# Binding a tryptophan-studded face of molybdopterin synthase

A tryptophan on a short strand marks this site on the catalytic subunit of molybdopterin synthase from the PVC group. A second tryptophan, a tyrosine and a charged helix lie nearby, and a 63-residue minibinder covers them with two helices.

Target sequence: MFSPHPLELSGLHRALSVKEAGALVCFEGRVRSTSPHGEVVSIDYEAYEELSVREFERIEQETRAQFGILDIRCVHRTGTVSSGEPAVWAGVLAIHRREAFQACEHIVNELKARLPIWKKEIYADGNSRWIDYSQG

Starting binder: GKITEEEMFETFYLMREVLSSKDDEEADEIAELLREFFKATDDSEAKKLAKEIRERADKVLNQ

Co-folded model of the target and the binder:
Amino acid sequence: MFSPHPLELSGLHRALSVKEAGALVCFEGRVRSTSPHGEVVSIDYEAYEELSVREFERIEQETRAQFGILDIRCVHRTGTVSSGEPAVWAGVLAIHRREAFQACEHIVNELKARLPIWKKEIYADGNSRWIDYSQG
Amino acid sequence: GKITEEEMFETFYLMREVLSSKDDEEADEIAELLREFFKATDDSEAKKLAKEIRERADKVLNQ
């Protein structure tokens, strides 16, 4: 679920595959260079990983019960992520596109709201600020 | 006393509430305490940090 290294997106796509799936929907969250507090050059991500894994398992169970999907995967970066780079990837396999889109949106909303992940934005002027992860 | 999962989530969500306040300097200090809280390997240290985080957060949020 967590990686201190750049995400390898092509491998994530390949690993999420079954012949019954008619749809794969993915979300890729990237570090934006814009913020109300100035230009962002990077974000430092930290997480309580053990607690986050347990909470994500609950999110996954809820999502499977609600949308009837085939498979889910999520990987989040830890450490320093440069502006423009992916910080999180979430993928959903489903028989049809509607449940794949709905479930993918649901997972992303829930992980941002529920996981103990925090981030420090680093600005071009050298200043930094801790930001509520759920607001990004 | 061991720190429970509920206490860990409560401490984390309290910090989120502080981050939406206008007191950026105190919010940054509380965030650093939260980092130490999650790194703590001793339950007594963790409980002490959680108490300090709550006390400082309460001052910011009730001001």

Every complex here is a computer model, and every binding outcome is a prediction drawn from those models, not a measurement. Each mutant is made from, and compared with, the best design so far, the incumbent. Replacements are always in the binder, and the residues they touch are the target's.

## The tryptophans and the tyrosine

The first mutant combines Tyr13Phe, Asp24Gln and Ala31Val. Tyr13 hydrogen-bonds to the target's Arg114 backbone, Asp24 forms a salt bridge with Arg129, and Ala31 rests on Trp130. The model finds it far more likely to bind, and it becomes the incumbent. Phe13 packs against Arg114, Gln24 hydrogen-bonds to Arg129, and Val31 offers Trp130 more nonpolar surface, though this mutant cannot apportion the credit.

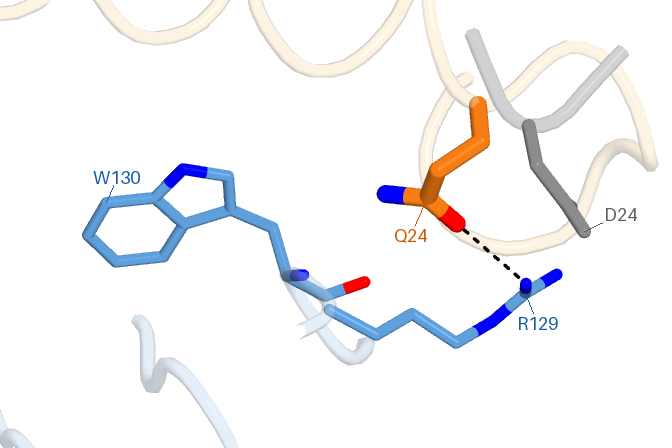
Asp24Gln beside Arg129 and Trp130, with the old side chain gray, the new one orange and target residues blue. The close-ups each come from a single predicted structure, whose polar contacts are dashed; the discussion ignores those that don't recur across predictions.

Next come Phe9Leu, Val31Ala and Phe38Val. Phe9 lies against the target's Leu51, Glu55 and Pro116, Val31 against Trp130, and Phe38 against Tyr48 and Trp118. This is a poorer predicted binder. Leu9 reaches only Leu51 and Val38 only Tyr48, so shrinking three side chains together probably costs too much packing.

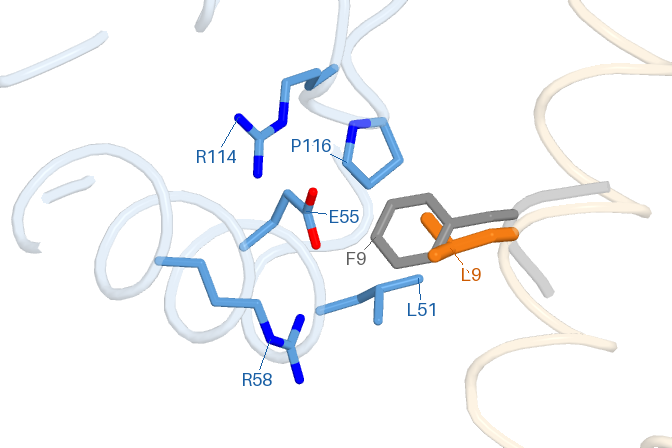
Phe9Leu with the target's Leu51, Glu55, Arg58, Arg114 and Pro116.

Phe38Arg alone replaces the ring that touches Tyr48 and Trp118. The change is predicted to be deleterious. Arginine keeps Tyr48 and hydrogen-bonds to the target's Ala47 backbone but loses Trp118, and its charge may suit this aromatic patch poorly.

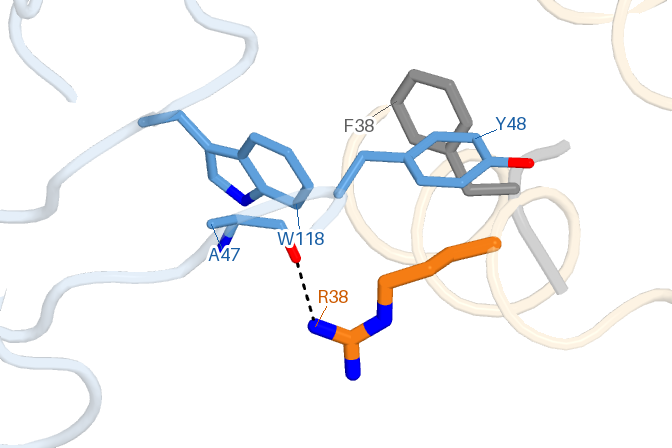
Phe38Arg with the target's Ala47, Tyr48 and Trp118.

## The charged contacts

Glu5Trp, Asp28Ile and Arg35Lys arrive together. Glu5 touches the target's Leu51 and pairs with Arg54 and Arg58, Asp28 grazes Trp130, and Arg35 pairs with Glu46 while leaning on Trp130. Predicted binding diminishes sharply, and the model cannot place the binder reliably. Tryptophan cannot form Glu5's salt bridges, which is one plausible cause.

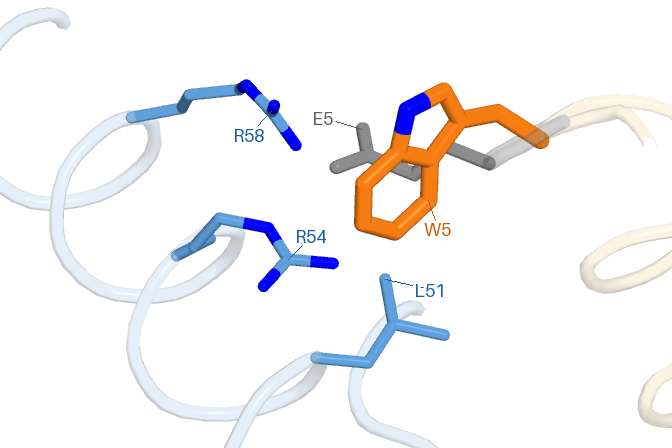
Glu5Trp, laid onto the earlier design's pose, near the target's Leu51, Arg54 and Arg58.

Glu5Gln, Arg16Lys and Arg35Ser alter the same two salt-bridging positions, plus Arg16, which pairs with the target's Asp132 and hydrogen-bonds to the backbones of Lys112 and Ala113. By the model, this mutant is much less likely to bind. No trustworthy pose emerges. Two charges are gone, and lysine lacks arginine's broad hydrogen-bonding head, so any of the three could be responsible.

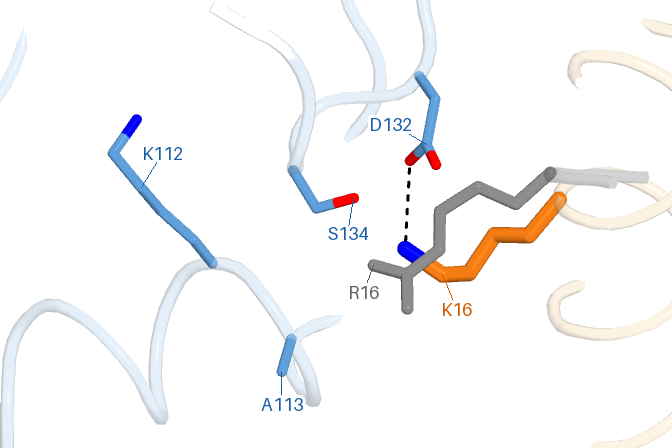
Arg16Lys with the target's Lys112, Ala113, Asp132 and Ser134.

## Nonpolar contacts on both helices

Val31Ala, on its own, trims a side chain that sits on the target's Trp130. It is predicted to diminish binding. Alanine still touches the ring, but valine's extra methyl groups probably cover it better, suggesting that valine contributed to the first mutant's gain.

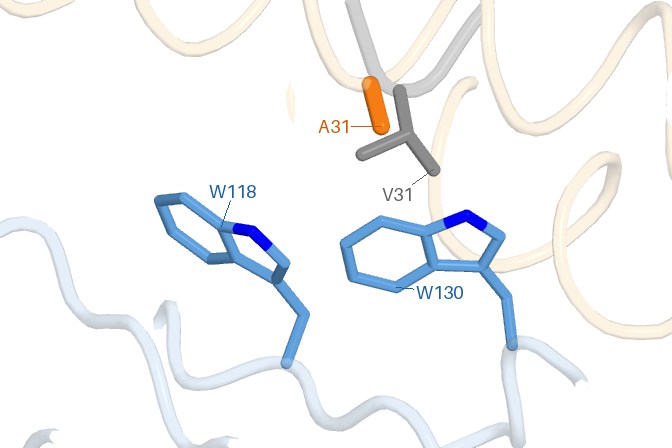
Val31Ala with the target's Trp118 and Trp130.

Phe9Ile and Leu34Tyr change the contact with Leu51, Glu55 and Pro116 and a contact with Trp118, respectively. The pair is predicted to be neutral, and the incumbent stays. Ile9 retains only Leu51, while Tyr34 spans Tyr48 and Trp118, so a loss and a gain may cancel.

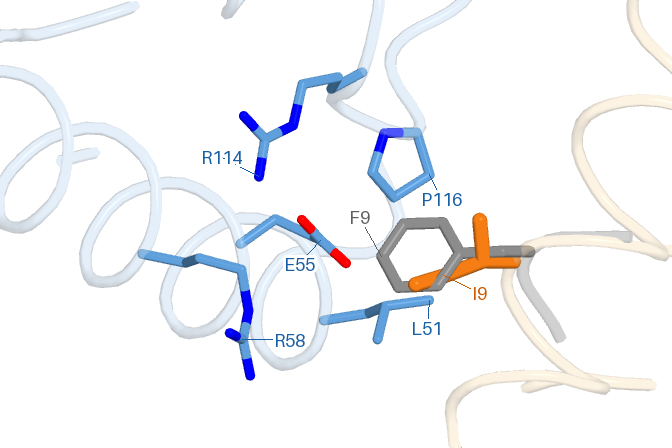
Phe9Ile with the target's Leu51, Glu55, Arg58, Arg114 and Pro116.

Met8Phe puts a ring where methionine touches the target's Leu51. The result is a poorer predicted binder. Phe8 meets Tyr48 instead, while the binder's Met15 loses Trp118 and Leu19 loses Ile131 and Asp132. The rigid ring may shift how the first helix sits.

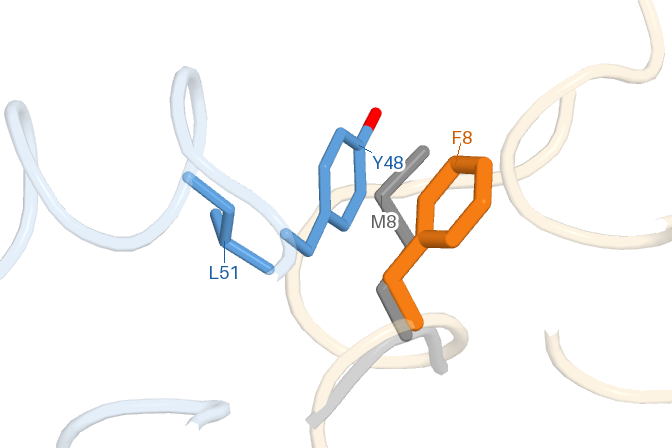
Met8Phe with the target's Tyr48 and Leu51.

## From the edge of Trp130 to the target's helix

Asp28Ser shortens a side chain that only brushes the target's Trp130. The replacement is predicted to be beneficial and is carried forward. Ser28 hydrogen-bonds to Trp130, and the binder's Gln24 trades its hydrogen bond with Arg129 for one to the Trp130 backbone. A small, uncharged hydroxyl seems to suit the edge of the ring.

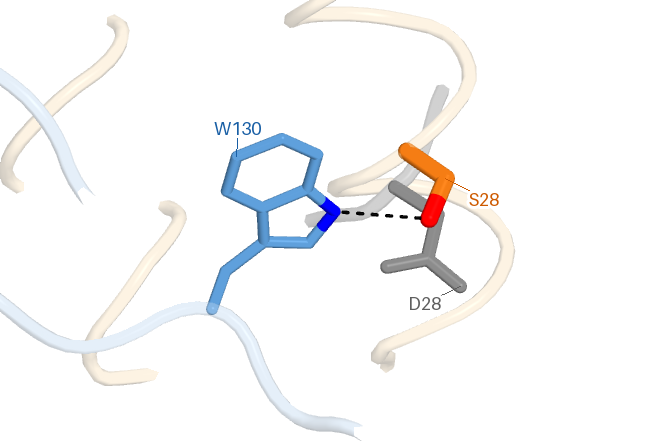
Asp28Ser beside the target's Trp130.

Phe9Asp, Gln24Glu and Phe38Val follow. Phe9 covers Leu51, Glu55 and Pro116, Gln24 touches Arg129 and the Trp130 backbone, and Phe38 spans Tyr48 and Trp118. The mutant is a far poorer predicted binder, with no dependable pose. Asp9 is a natural suspect, since it would put a negative charge on nonpolar surface beside the target's Glu55.

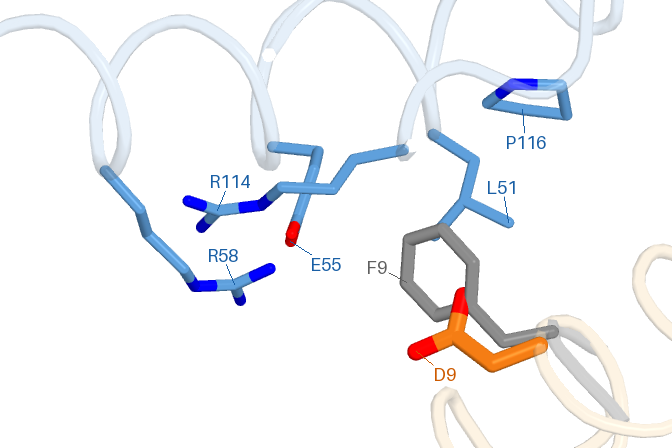
Phe9Asp, laid onto the earlier design's pose, near the target's Leu51, Glu55, Arg58, Arg114 and Pro116.

Glu5Asp shortens the acid paired with Arg54 and Arg58, while Phe38Val removes the ring on Tyr48 and Trp118. Together they make the design less likely to bind, by the model. Asp5 keeps both salt bridges, whereas Val38 loses Trp118, a possible but unisolated cause.

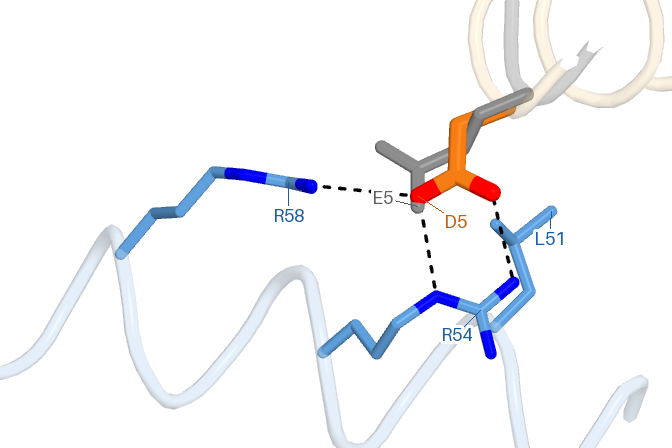
Glu5Asp with the target's Leu51, Arg54 and Arg58.

## Around Trp118 and the strand beside it

Met8Ser, Leu19Ile and Phe38Val come next. Met8 and Phe38 both touch the target's Tyr48, along with Leu51 and Trp118 respectively, and Leu19 lies on Trp130 and Ile131. The combination is predicted to boost binding, making it the new incumbent. Ser8 hardly reaches the target and Val38 keeps only Tyr48, but Ile19 adds Asp132. The binder's Phe12 and Arg16 also gain the target's Leu115. Smaller side chains may let the first helix settle, so valine's effect at 38 perhaps depends on its neighbors.

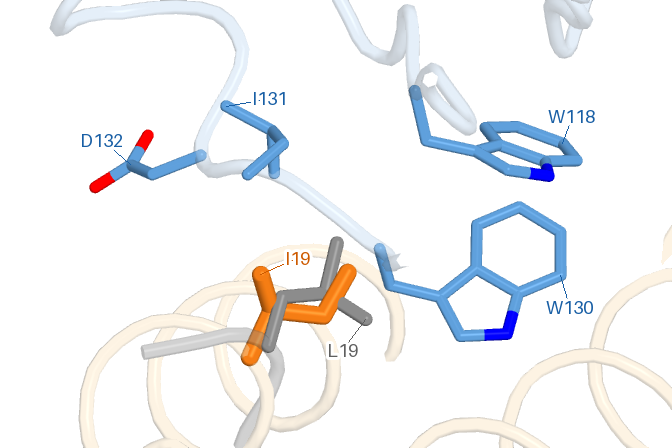
Leu19Ile with the target's Trp118, Trp130, Ile131 and Asp132.

Lys22Gly changes a loop residue that skims the target's Arg129, and Leu34Met changes one resting on Trp118. This mutant is a better predicted binder and takes over as incumbent. Both positions keep the same partners, and the binder's Ser20 now touches Asp132. The contacts explain little, though glycine might ease the turn, or flexible methionine might fit the ring better.

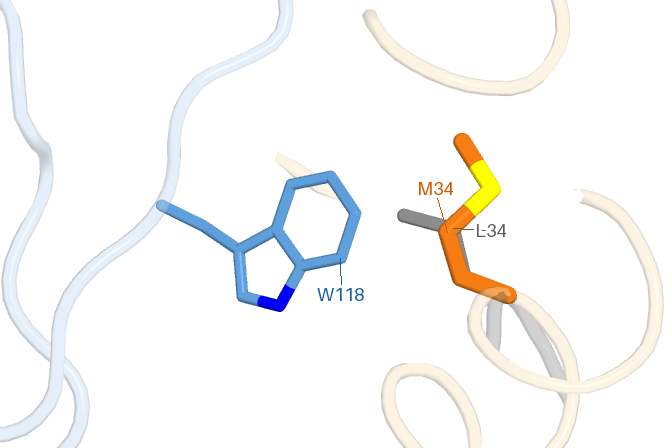
Leu34Met against the target's Trp118.

Gln24Tyr, Val31Gln and Phe37Leu all fall on the second helix. Gln24 touches Arg129 and bonds to the Trp130 backbone, Val31 now contacts both tryptophans, and Phe37 lies on Tyr48. The model rates the trio strongly deleterious. Tyr24 hydrogen-bonds to Arg129 and Gln31 to Glu46, but Leu37 has no stable partner, and positions 24, 27 and 28 all lose Trp130. The new polar contacts apparently cannot repay those losses.

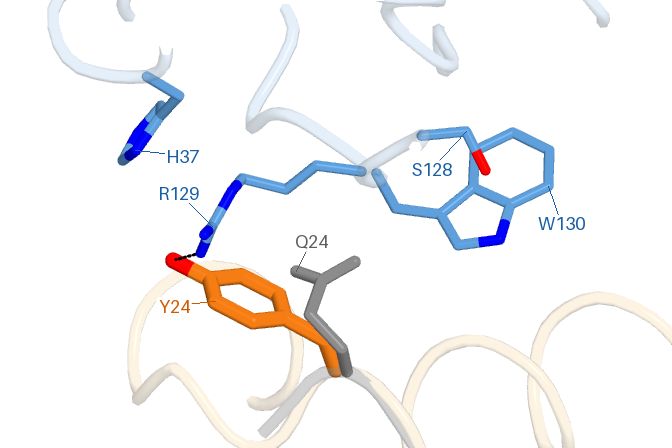
Gln24Tyr with the target's His37, Ser128, Arg129 and Trp130.

## The two ends of the interface

Arg16Ala, Gln24Phe and Arg35His replace three polar contacts. Arg16 holds Asp132 and the backbones of Lys112, Ala113 and Leu115, Gln24 holds the Trp130 backbone, and Arg35 pairs with Glu46. Predicted binding diminishes. Phe24 packs along Ser128, Arg129 and Trp130, and His35 hydrogen-bonds to Glu46, but Ala16 makes no lasting contact. Losing the arginine's network is a likely cost.

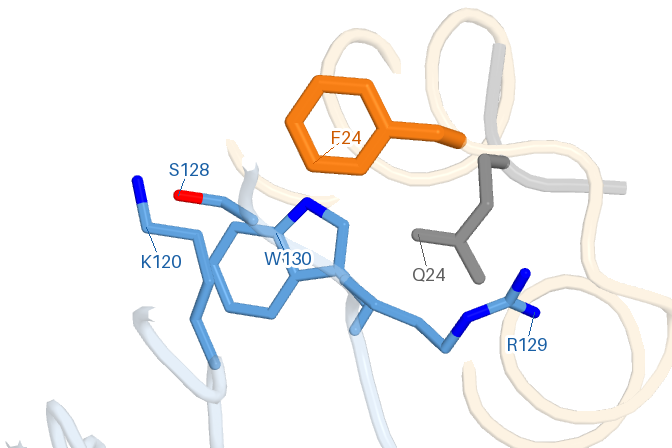
Gln24Phe with the target's Lys120, Ser128, Arg129 and Trp130.

Glu5Asp and Phe9Leu shorten the acid facing Arg54 and Arg58 and the side chain covering Leu51, Glu55 and Pro116. Predicted binding is essentially unchanged, and the incumbent stands. Both new residues keep their predecessors' partners, suggesting that charge and nonpolar character matter more here than exact size.

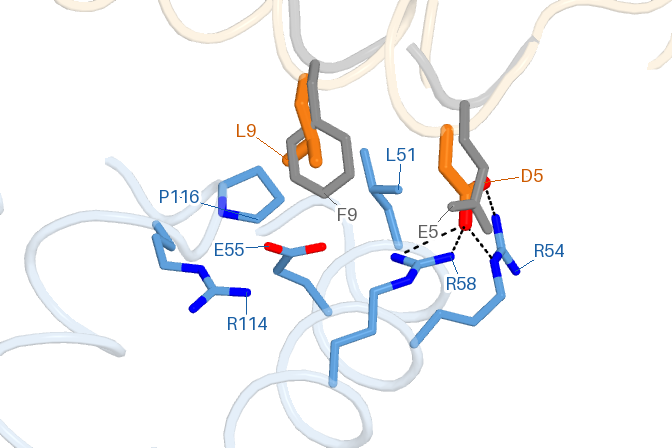
Phe9Leu and Glu5Asp with the target's Leu51, Arg54, Glu55, Arg58, Arg114 and Pro116.

## What the target wants

The best design is the incumbent established by Lys22Gly and Leu34Met. It also carries Met8Ser, Tyr13Phe, Leu19Ile, Asp24Gln, Asp28Ser, Ala31Val and Phe38Val. It is a far better predicted binder than the start, with a confidently modeled interface.

Final binder: GKITEEESFETFFLMREVISSGDQEEASEIVELMREFVKATDDSEAKKLAKEIRERADKVLNQ

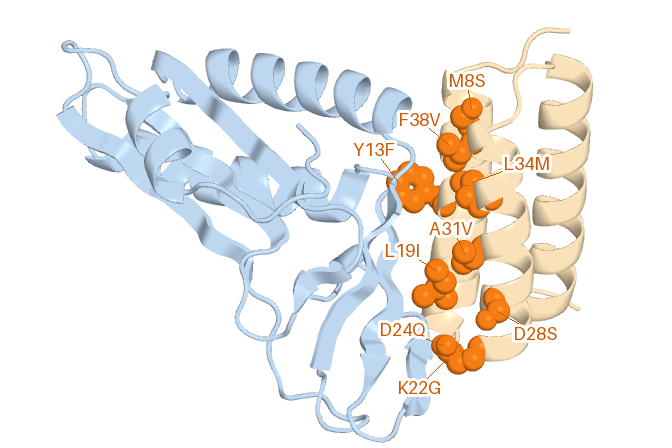
The final complex, with the target pale blue, the binder pale orange and side chains that differ from the start as orange spheres.

The predictions favor nonpolar cover for the target's aromatic residues. The binder's Phe12, Met15 and Met34 lie on Trp118, Ile19 on Trp130, Val31 on both, and Phe37 and Val38 on Tyr48. Phe13 rests on Arg114, and position 9 takes phenylalanine or, in the final setting, leucine against Leu51 and Pro116.

Around that core, the models favor a serine at 28 hydrogen-bonding to Trp130, with Gln24 reaching its backbone. They also favor keeping an acid at 5 for Arg54 and Arg58, Arg16 for Asp132 and the nearby backbone, and Arg35 for Glu46, though these charged positions were only changed in combinations.

The clearest replacements to avoid are phenylalanine at 8, alanine at 31 and arginine at 38, each predicted to be deleterious alone. With less certainty, the predictions also argue against an acid at 9, stripping the salt bridges, and giving up contact with Trp130.